The target was an FeS cluster biogenesis domain-containing protein from a SAR202 cluster bacterium, possibly a single domain of it: MLFKVTNEALAALHHGRVDEGHPEDQVMRVIWDEDDLAFELDFPDMMDMVYKWEGVPVLLVDPEMNRDFGDMTLDVTAQDGTFNFFMTEDESDDEA

The starting binder was an antibody Fv with a heavy and a light chain: VH: EVQLVESGGGLVKPGGSLKLSCTASGFTFEYYAMSWVRQTPEKRLEWVAFIDVNGDNKYYPDTVKGRFTISRDNAENTLYLQMSSLKSEDTAIYYCARETGAVIEYWGLGTTLTVSS VL: DIQMTQSPSSLSASLGGRVTITCKASQDVANWLAWYQHKPGKGPRLLIHYASNLQPGIPSRFSGSGSGRDYSFSISNLEPEDVATYYCLQMYALDSFGAGTKLELK

The two are predicted to dock like this:
Amino acid sequence: MLFKVTNEALAALHHGRVDEGHPEDQVMRVIWDEDDLAFELDFPDMMDMVYKWEGVPVLLVDPEMNRDFGDMTLDVTAQDGTFNFFMTEDESDDEA
Amino acid sequence: EVQLVESGGGLVKPGGSLKLSCTASGFTFEYYAMSWVRQTPEKRLEWVAFIDVNGDNKYYPDTVKGRFTISRDNAENTLYLQMSSLKSEDTAIYYCARETGAVIEYWGLGTTLTVSS
Amino acid sequence: DIQMTQSPSSLSASLGGRVTITCKASQDVANWLAWYQHKPGKGPRLLIHYASNLQPGIPSRFSGSGSGRDYSFSISNLEPEDVATYYCLQMYALDSFGAGTKLELK
């Protein structure tokens, strides 16, 4: 199974990168921190899955995250200029 | 062992169309973003298409945007490049490539497209 | 779009010598830069990723350095198998390559 990211989440990560002045050589990494979703800035590694928005790297997903959450999708809602990220379970083709 | 095998190259008249294929083996294809890169007769390398792991995000340089379409079939471990409105400047060796960590890491041997009257 | 200016376009050097190739980006690419070796009849070979990190199996006589807009690639102790064309690639935004440097031995 492959960890998925919606286009809305990619666009939001790109917007945050531009507005928050992140170090240019670092990208947000998604992590699972004690039953909760979190992000940290990190350097890319060759083992990372790298997601892009308009050709620009915006998210790093390491192999452990992909293995443990490969049936999940990272999504976002926007409220009052704040992005709220969350994960949902992917639907199986057999569930229909 | 990672293998990428391109096919479908040939001779096409200007304005024509052609579809390239790339069959992948030796790795879990769906875990990797893929690109097409071409080498022109002048020995320049030009990136021409990118597709993400799900096939949802596709990017092209302006030189081919609107004429080329990258696609993938993860069940068949195959990458495609549909080319239309071909021009003489599209003459090149086309390489299928796997991205790892946003770096183009593994390349095939290429397939040759010649666009000539 | 990011333009990569690679210099020189060709060079000739002696066995055992050292050469340096440069790439200058039209904007800061923040070490999102790779170097490739290309020989006729083969696909390009990745040598260096993220500006300075050698790929596994690549000899340490190959090196990369730089930051911002300015990047360098060097080969020391030149050997006959180093005859090739070398390219830089930026991966900060939509990928683009330098024009290439053809290396020949005297």

The site consisted mainly of loops and strands. Target M46 lay among heavy T100, V103 and E105 and light H49 and Y50, while target K52 formed a salt bridge with heavy E99. The heavy chain also reached target M1, L2, E54 and G55, and the light chain covered target E24, P44 and P57. Residues are numbered sequentially along each chain.

All structures and binding effects were predicted by a model, and experiments might show otherwise. Each design was compared with its parent sequence, the best one up to that point.

## Design 1

Heavy Y59W with light H49G was predicted to be strongly affinity-reducing. Tryptophan still lay against target E54 but lost tyrosine's hydrogen bond to that residue's backbone and its contact with target G55. Glycine gave up most of the packing on target M46, and the salt bridge from heavy E99 to target K52 also disappeared. Either mutation could have been responsible.

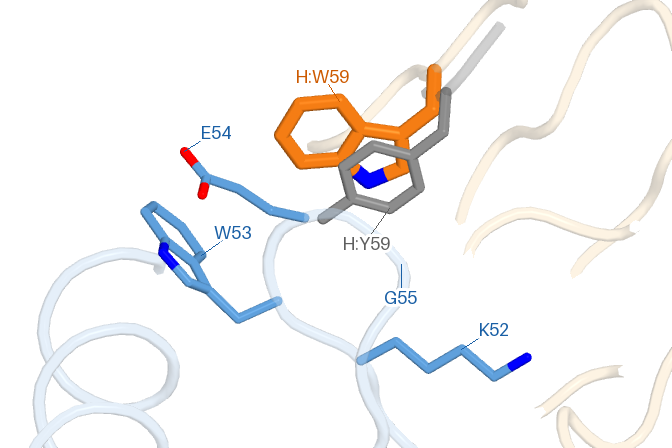
Heavy Y59W is shown with the old side chain gray, the new one orange, and target K52, W53, E54 and G55 blue. Here and below, any dashes link polar atoms that lie close in one sampled model; the description keeps to bonds found in a majority of the models.

## Design 2

For heavy Y59R with light Q55E, the predicted verdict was a large loss. In the parent, the tyrosine engaged target E54 and G55, while the glutamine only grazed target M46. The variant could not be placed reliably on the target, so nothing showed that arginine could exploit the acidic E54.

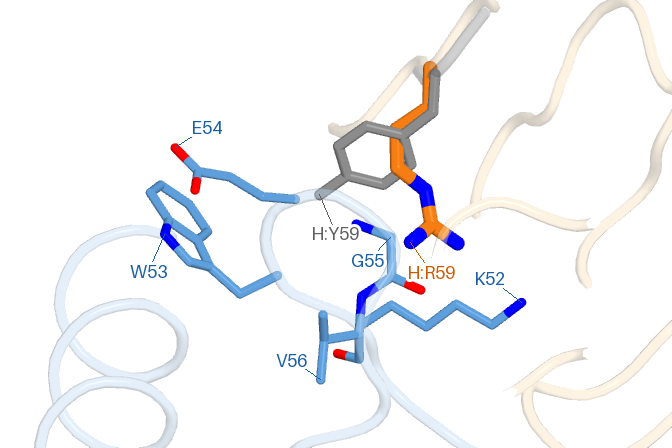
Heavy Y59R is overlaid on the parent's pose beside target K52 through V56.

## Design 3

With heavy Y59K and heavy A102K, the variant was expected to bind far more weakly than the parent sequence. No dependable complex emerged. The small alanine had rested on target V50, and a long, positive side chain may have been hard to fit so near target K52, although the lost tyrosine could also have mattered.

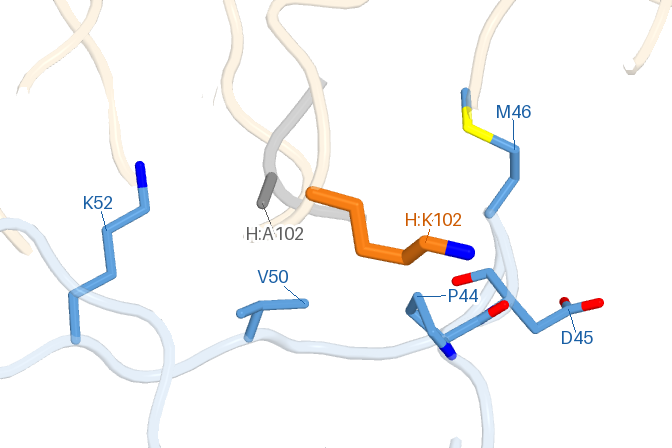
Heavy A102K is overlaid on the parent's pose near target P44, M46, V50 and K52.

## Design 4

The binder carrying heavy N54R and light H49K greatly underperformed the parent sequence in predicted binding. The asparagine had only skimmed target L2 and K4, whereas the histidine had packed against target M46. Charged lysine may be a poor neighbor for methionine, but the variant's placement was too uncertain to tell.

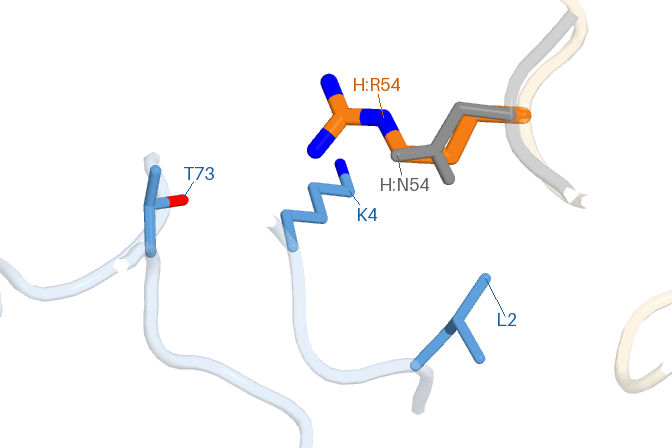
Heavy N54R is overlaid on the parent's pose near target L2, K4 and T73.

## Design 5

Heavy N57R with light Y92F was computed to reduce affinity sharply. The asparagine had hydrogen-bonded to target N7 and the tyrosine to target E24. Phenylalanine lacks the hydroxyl for such a bond, but without a trustworthy model of the complex, the cause remained open.

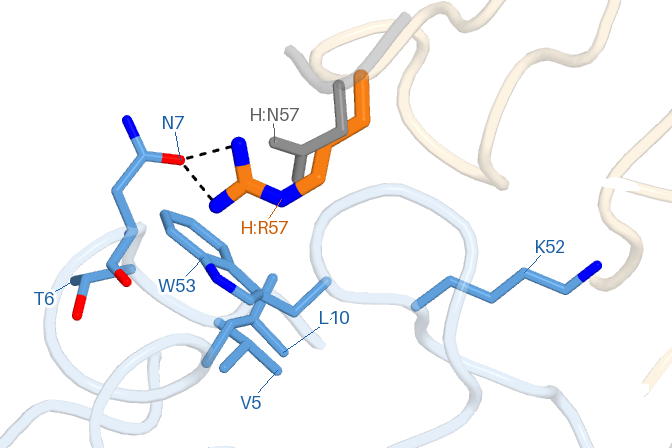
Heavy N57R appears with target N7, L10, K52 and W53.

## Design 6

For heavy Y59D with light A93S, the predicted verdict was a gain. Aspartate kept the contact with target E54 and hydrogen-bonded to the backbone of G55 instead of E54. Serine, like alanine, hardly touched target G55 and V56. New hydrogen bonds joined the backbones of light L94 and target G55, and linked light W32 to the backbone of target E24.

The shorter residue at heavy 59 may have let the target loop settle against the light chain, despite bringing a negative charge near E54. Both mutations were carried forward.

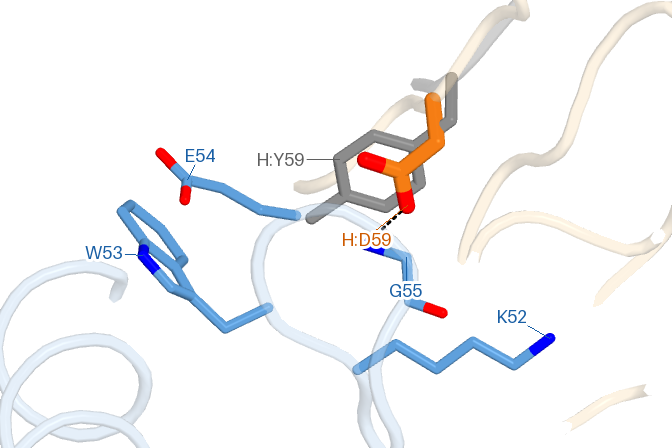
Heavy Y59D appears with target K52, W53, E54 and G55.

## Design 7

With heavy N54S and light Y92W, the variant was expected to bind much more weakly than its new parent. Serine lost asparagine's contact with target K4. Tryptophan spread over target R17, E24 and P57, but the hydrogen bonds to E24 from light 92 and light W32 both vanished. Broader packing, and even a new salt bridge from light D95 to target K52, apparently did not compensate.

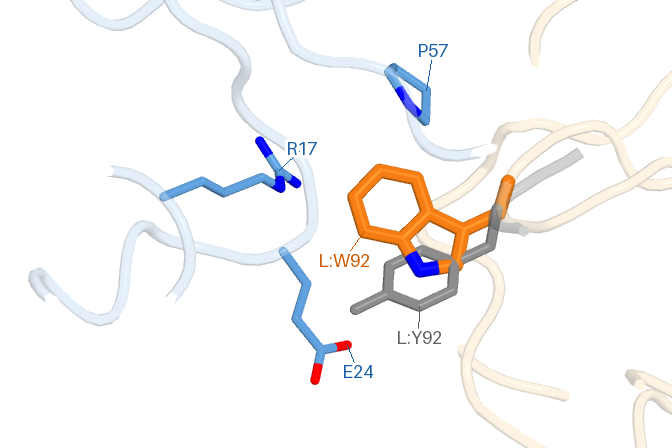
Light Y92W appears with target R17, E24 and P57.

## Design 8

The binder carrying heavy Y31L and heavy N54Y underperformed the parent sequence in modelled binding. Leucine preserved the packing on target L2, and the new tyrosine kept the target K4 contact while adding packing and a hydrogen bond at L2. Elsewhere, heavy V53 left target Y51, and heavy G101 lost its backbone bond to target D48. The local gains may have come at the expense of the wider fit.

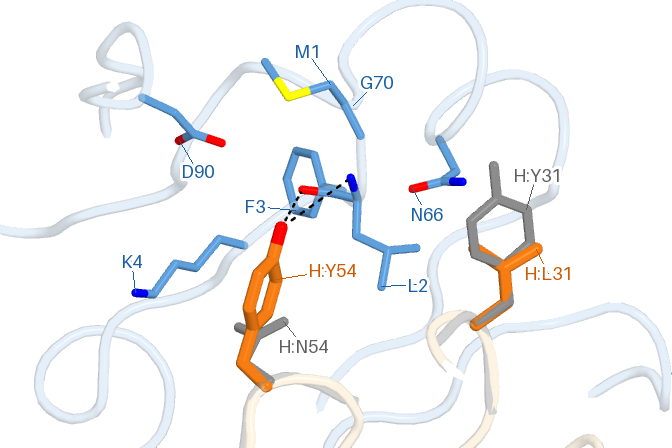
Heavy N54Y and Y31L appear with target M1, L2, F3 and K4.

## Design 9

Heavy A102G with light Y92L was predicted to be affinity-enhancing. Glycine gave up most of alanine's contact with target V50, and leucine lay against target E24 without tyrosine's hydrogen bond. Light Y50 gained a hydrogen bond to the backbone of target D45. These contacts did not readily explain the gain, though glycine may have let the third heavy-chain binding loop, CDR-H3, relax. Both mutations were kept.

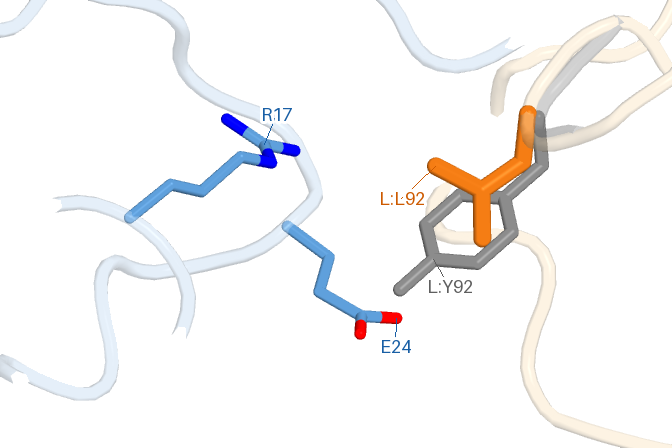
Light Y92L appears with target R17 and E24.

## Design 10

For heavy Y31R with heavy F50I, the computed verdict was a loss. Arginine still met target L2 but lost tyrosine's packing and backbone hydrogen bond at target M1. Isoleucine scarcely reached target K52, which phenylalanine had lain against. Both aromatic rings probably supplied useful flat surfaces.

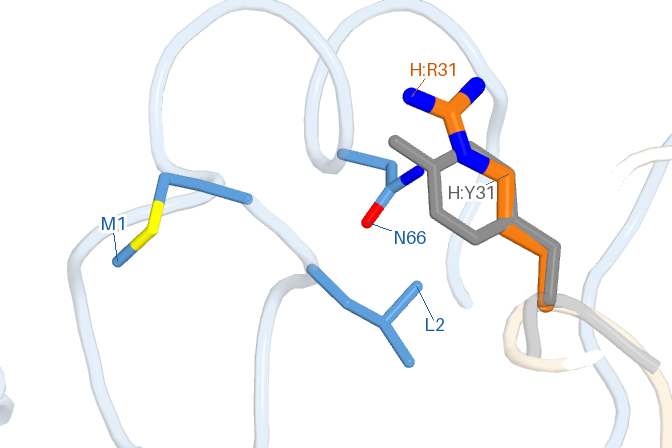
Heavy Y31R appears with target M1, L2 and N66.

## Design 11

With heavy G101L and light A30P, predicted binding was far weaker than the parent's. The glycine had bonded backbone to backbone with target D48, and the alanine had rested on target E24 and D25. Both replacements restrict the backbone and might have distorted their loops, but no reliable complex was available to check this.

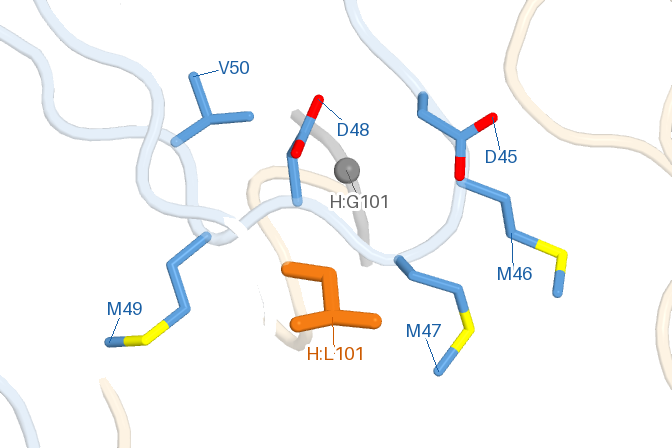
Heavy G101L appears with target D45 through V50.

## Design 12

The binder carrying heavy D59G and light S93G fell far below the parent sequence in predicted binding. Removing the aspartate cost its hydrogen bond to target G55 and most of its packing on E54, while light 93 remained marginal. Heavy N57 changed partners, and light W32 lost its bond to target E24. Shortness alone therefore seemed insufficient at heavy 59, though either glycine could have loosened the fit.

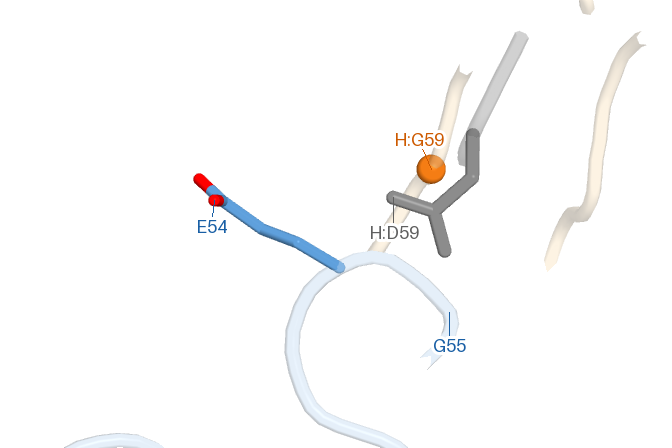
Heavy D59G appears with target E54 and G55.

## Design 13

Heavy T100F with light L94T was modelled as affinity-reducing. Phenylalanine lay on target M47, D48 and M49 instead of M46, which also lost heavy V103 and E105. Light T94 kept the backbone bond to target G55 but not leucine's packing. The bulky ring plausibly disturbed the enclosure around M46.

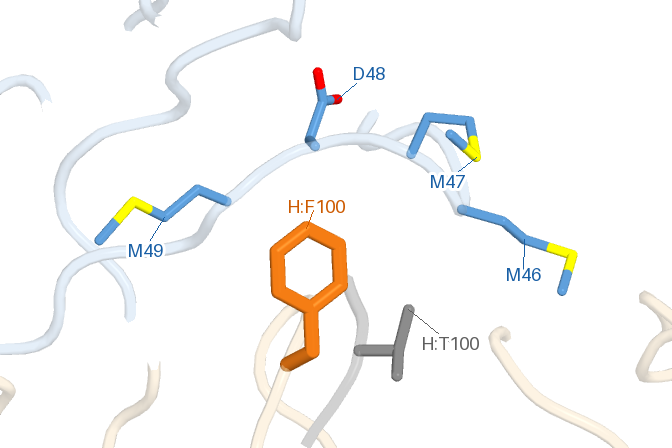
Heavy T100F appears with target M46, M47, D48 and M49.

## Design 14

For light M91W with light L92K, the predicted verdict was a gain. Methionine had barely reached target P57, whereas tryptophan packed against both P44 and P57, and aromatic faces generally suit proline rings. Lysine turned leucine's simple contact with target E24 into a salt bridge, and the heavy G102 backbone gained a hydrogen bond to target K52.

Together these changes apparently outweighed lost hydrogen bonds to target D45 and D48 and the approach of light D28 to the like-charged E24. Both mutations entered the parent sequence.

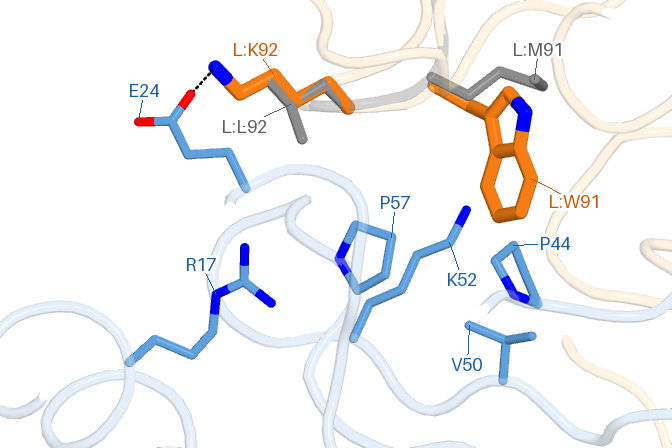
Light L92K and M91W appear with target E24, P44, V50, K52 and P57.

## Design 15

With heavy D59F and light H49Y, the variant was expected to bind about as well as the parent sequence. Phenylalanine exchanged the hydrogen bond to target G55 for packing across K52, E54 and G55. Tyrosine kept histidine's contacts with target P44, D45 and M46 and added a bond to the D45 backbone. The mutations may have been individually neutral or may have cancelled, and neither was kept.

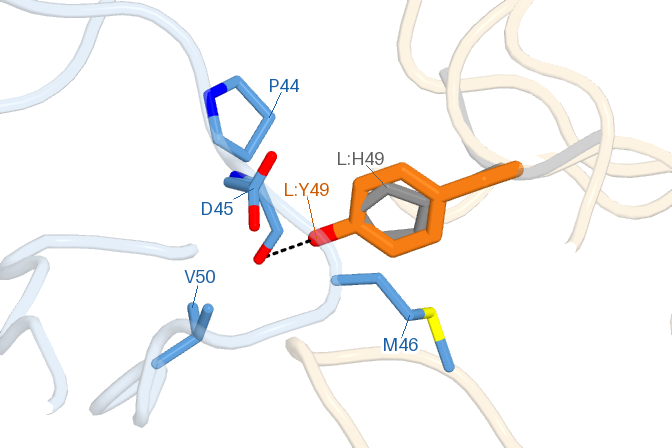
Light H49Y appears with target P44, D45, M46 and V50.

## Design 16

The binder carrying heavy G101Y and light Y50G greatly underperformed the parent sequence in computed binding. The new tyrosine packed on target M46 and M47, where glycine had made little contact, but heavy T100, V103 and E105 all lost M46. Removing light Y50 erased its packing on target F43 and P44 and its bond to the D25 backbone. Crowding in one place and a gap in another were both plausible causes.

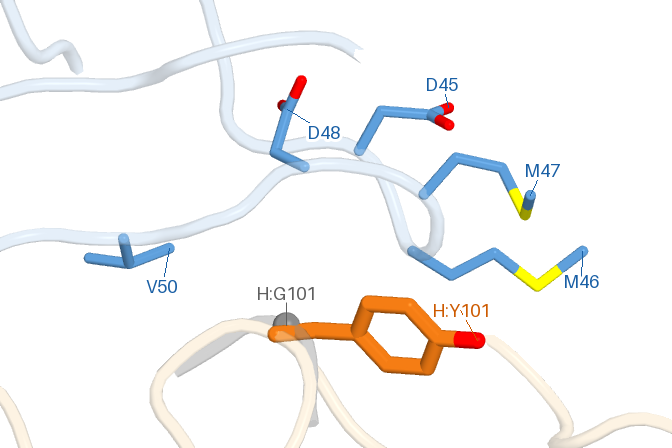
Heavy G101Y appears with target D45, M46, M47, D48 and V50.

## Design 17

Heavy N54Y with heavy G102R was predicted to be strongly affinity-reducing. In the parent, the asparagine had no consistent contact, while the glycine backbone bonded to target K52. The variant found no convincing placement. The resemblance to heavy A102K suggested, without proving, that long, positive side chains fit poorly there.

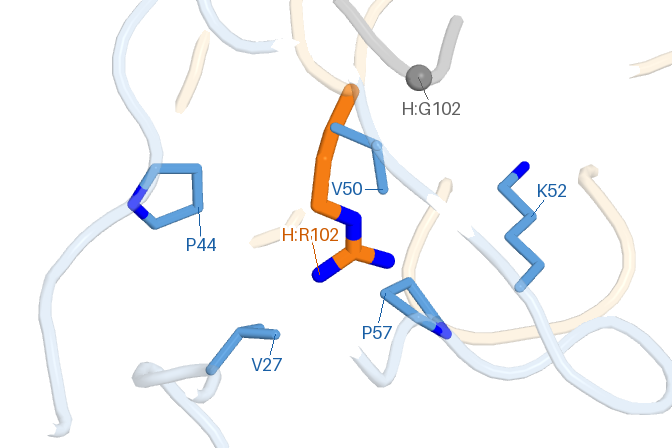
Heavy G102R appears with target V27, P44, V50, K52 and P57.

## The resulting binder

The best sequence was that of design 14: VH: EVQLVESGGGLVKPGGSLKLSCTASGFTFEYYAMSWVRQTPEKRLEWVAFIDVNGDNKDYPDTVKGRFTISRDNAENTLYLQMSSLKSEDTAIYYCARETGGVIEYWGLGTTLTVSS VL: DIQMTQSPSSLSASLGGRVTITCKASQDVANWLAWYQHKPGKGPRLLIHYASNLQPGIPSRFSGSGSGRDYSFSISNLEPEDVATYYCLQWKSLDSFGAGTKLELK

It carried heavy Y59D and A102G and light M91W, Y92K and A93S, and was predicted to bind far better than the starting antibody, with a confidently modelled interface.

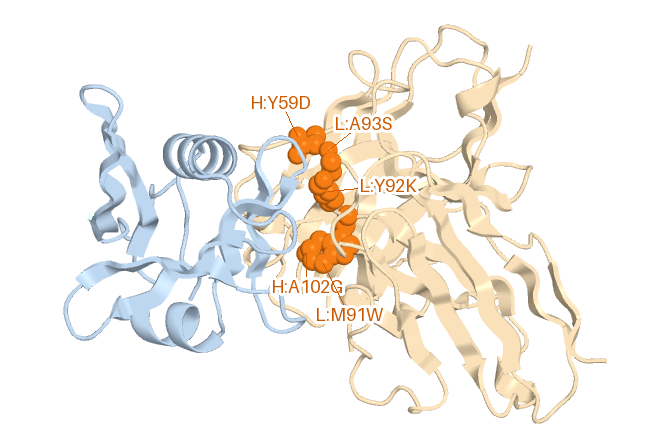
The final complex is shown with the target pale blue, the binder pale orange, and side chains that differ from the start as orange spheres.

Because mutations came in pairs, the preferences of single positions remained inferences. The predictions favored enclosing target M46 with heavy T100, V103 and E105 and a ring at light 49, and holding target K52 with acidic heavy E99 and aromatic heavy F50. They favored aromatics at light 32, 50 and 91 over the patch formed by target P44 and P57, lysine at light 92 opposite target E24, and tyrosine at heavy 31 against the target's N-terminus. At target G55 they favored hydrogen bonds from heavy D59 and the light L94 backbone, although phenylalanine at heavy 59 was tolerated alongside light H49Y.

The predictions disfavored designs that put bulky residues at heavy 100 to 102, positive side chains or tryptophan at heavy 59, or glycine in place of the contacting side chains at heavy 59, light 49 and light 50.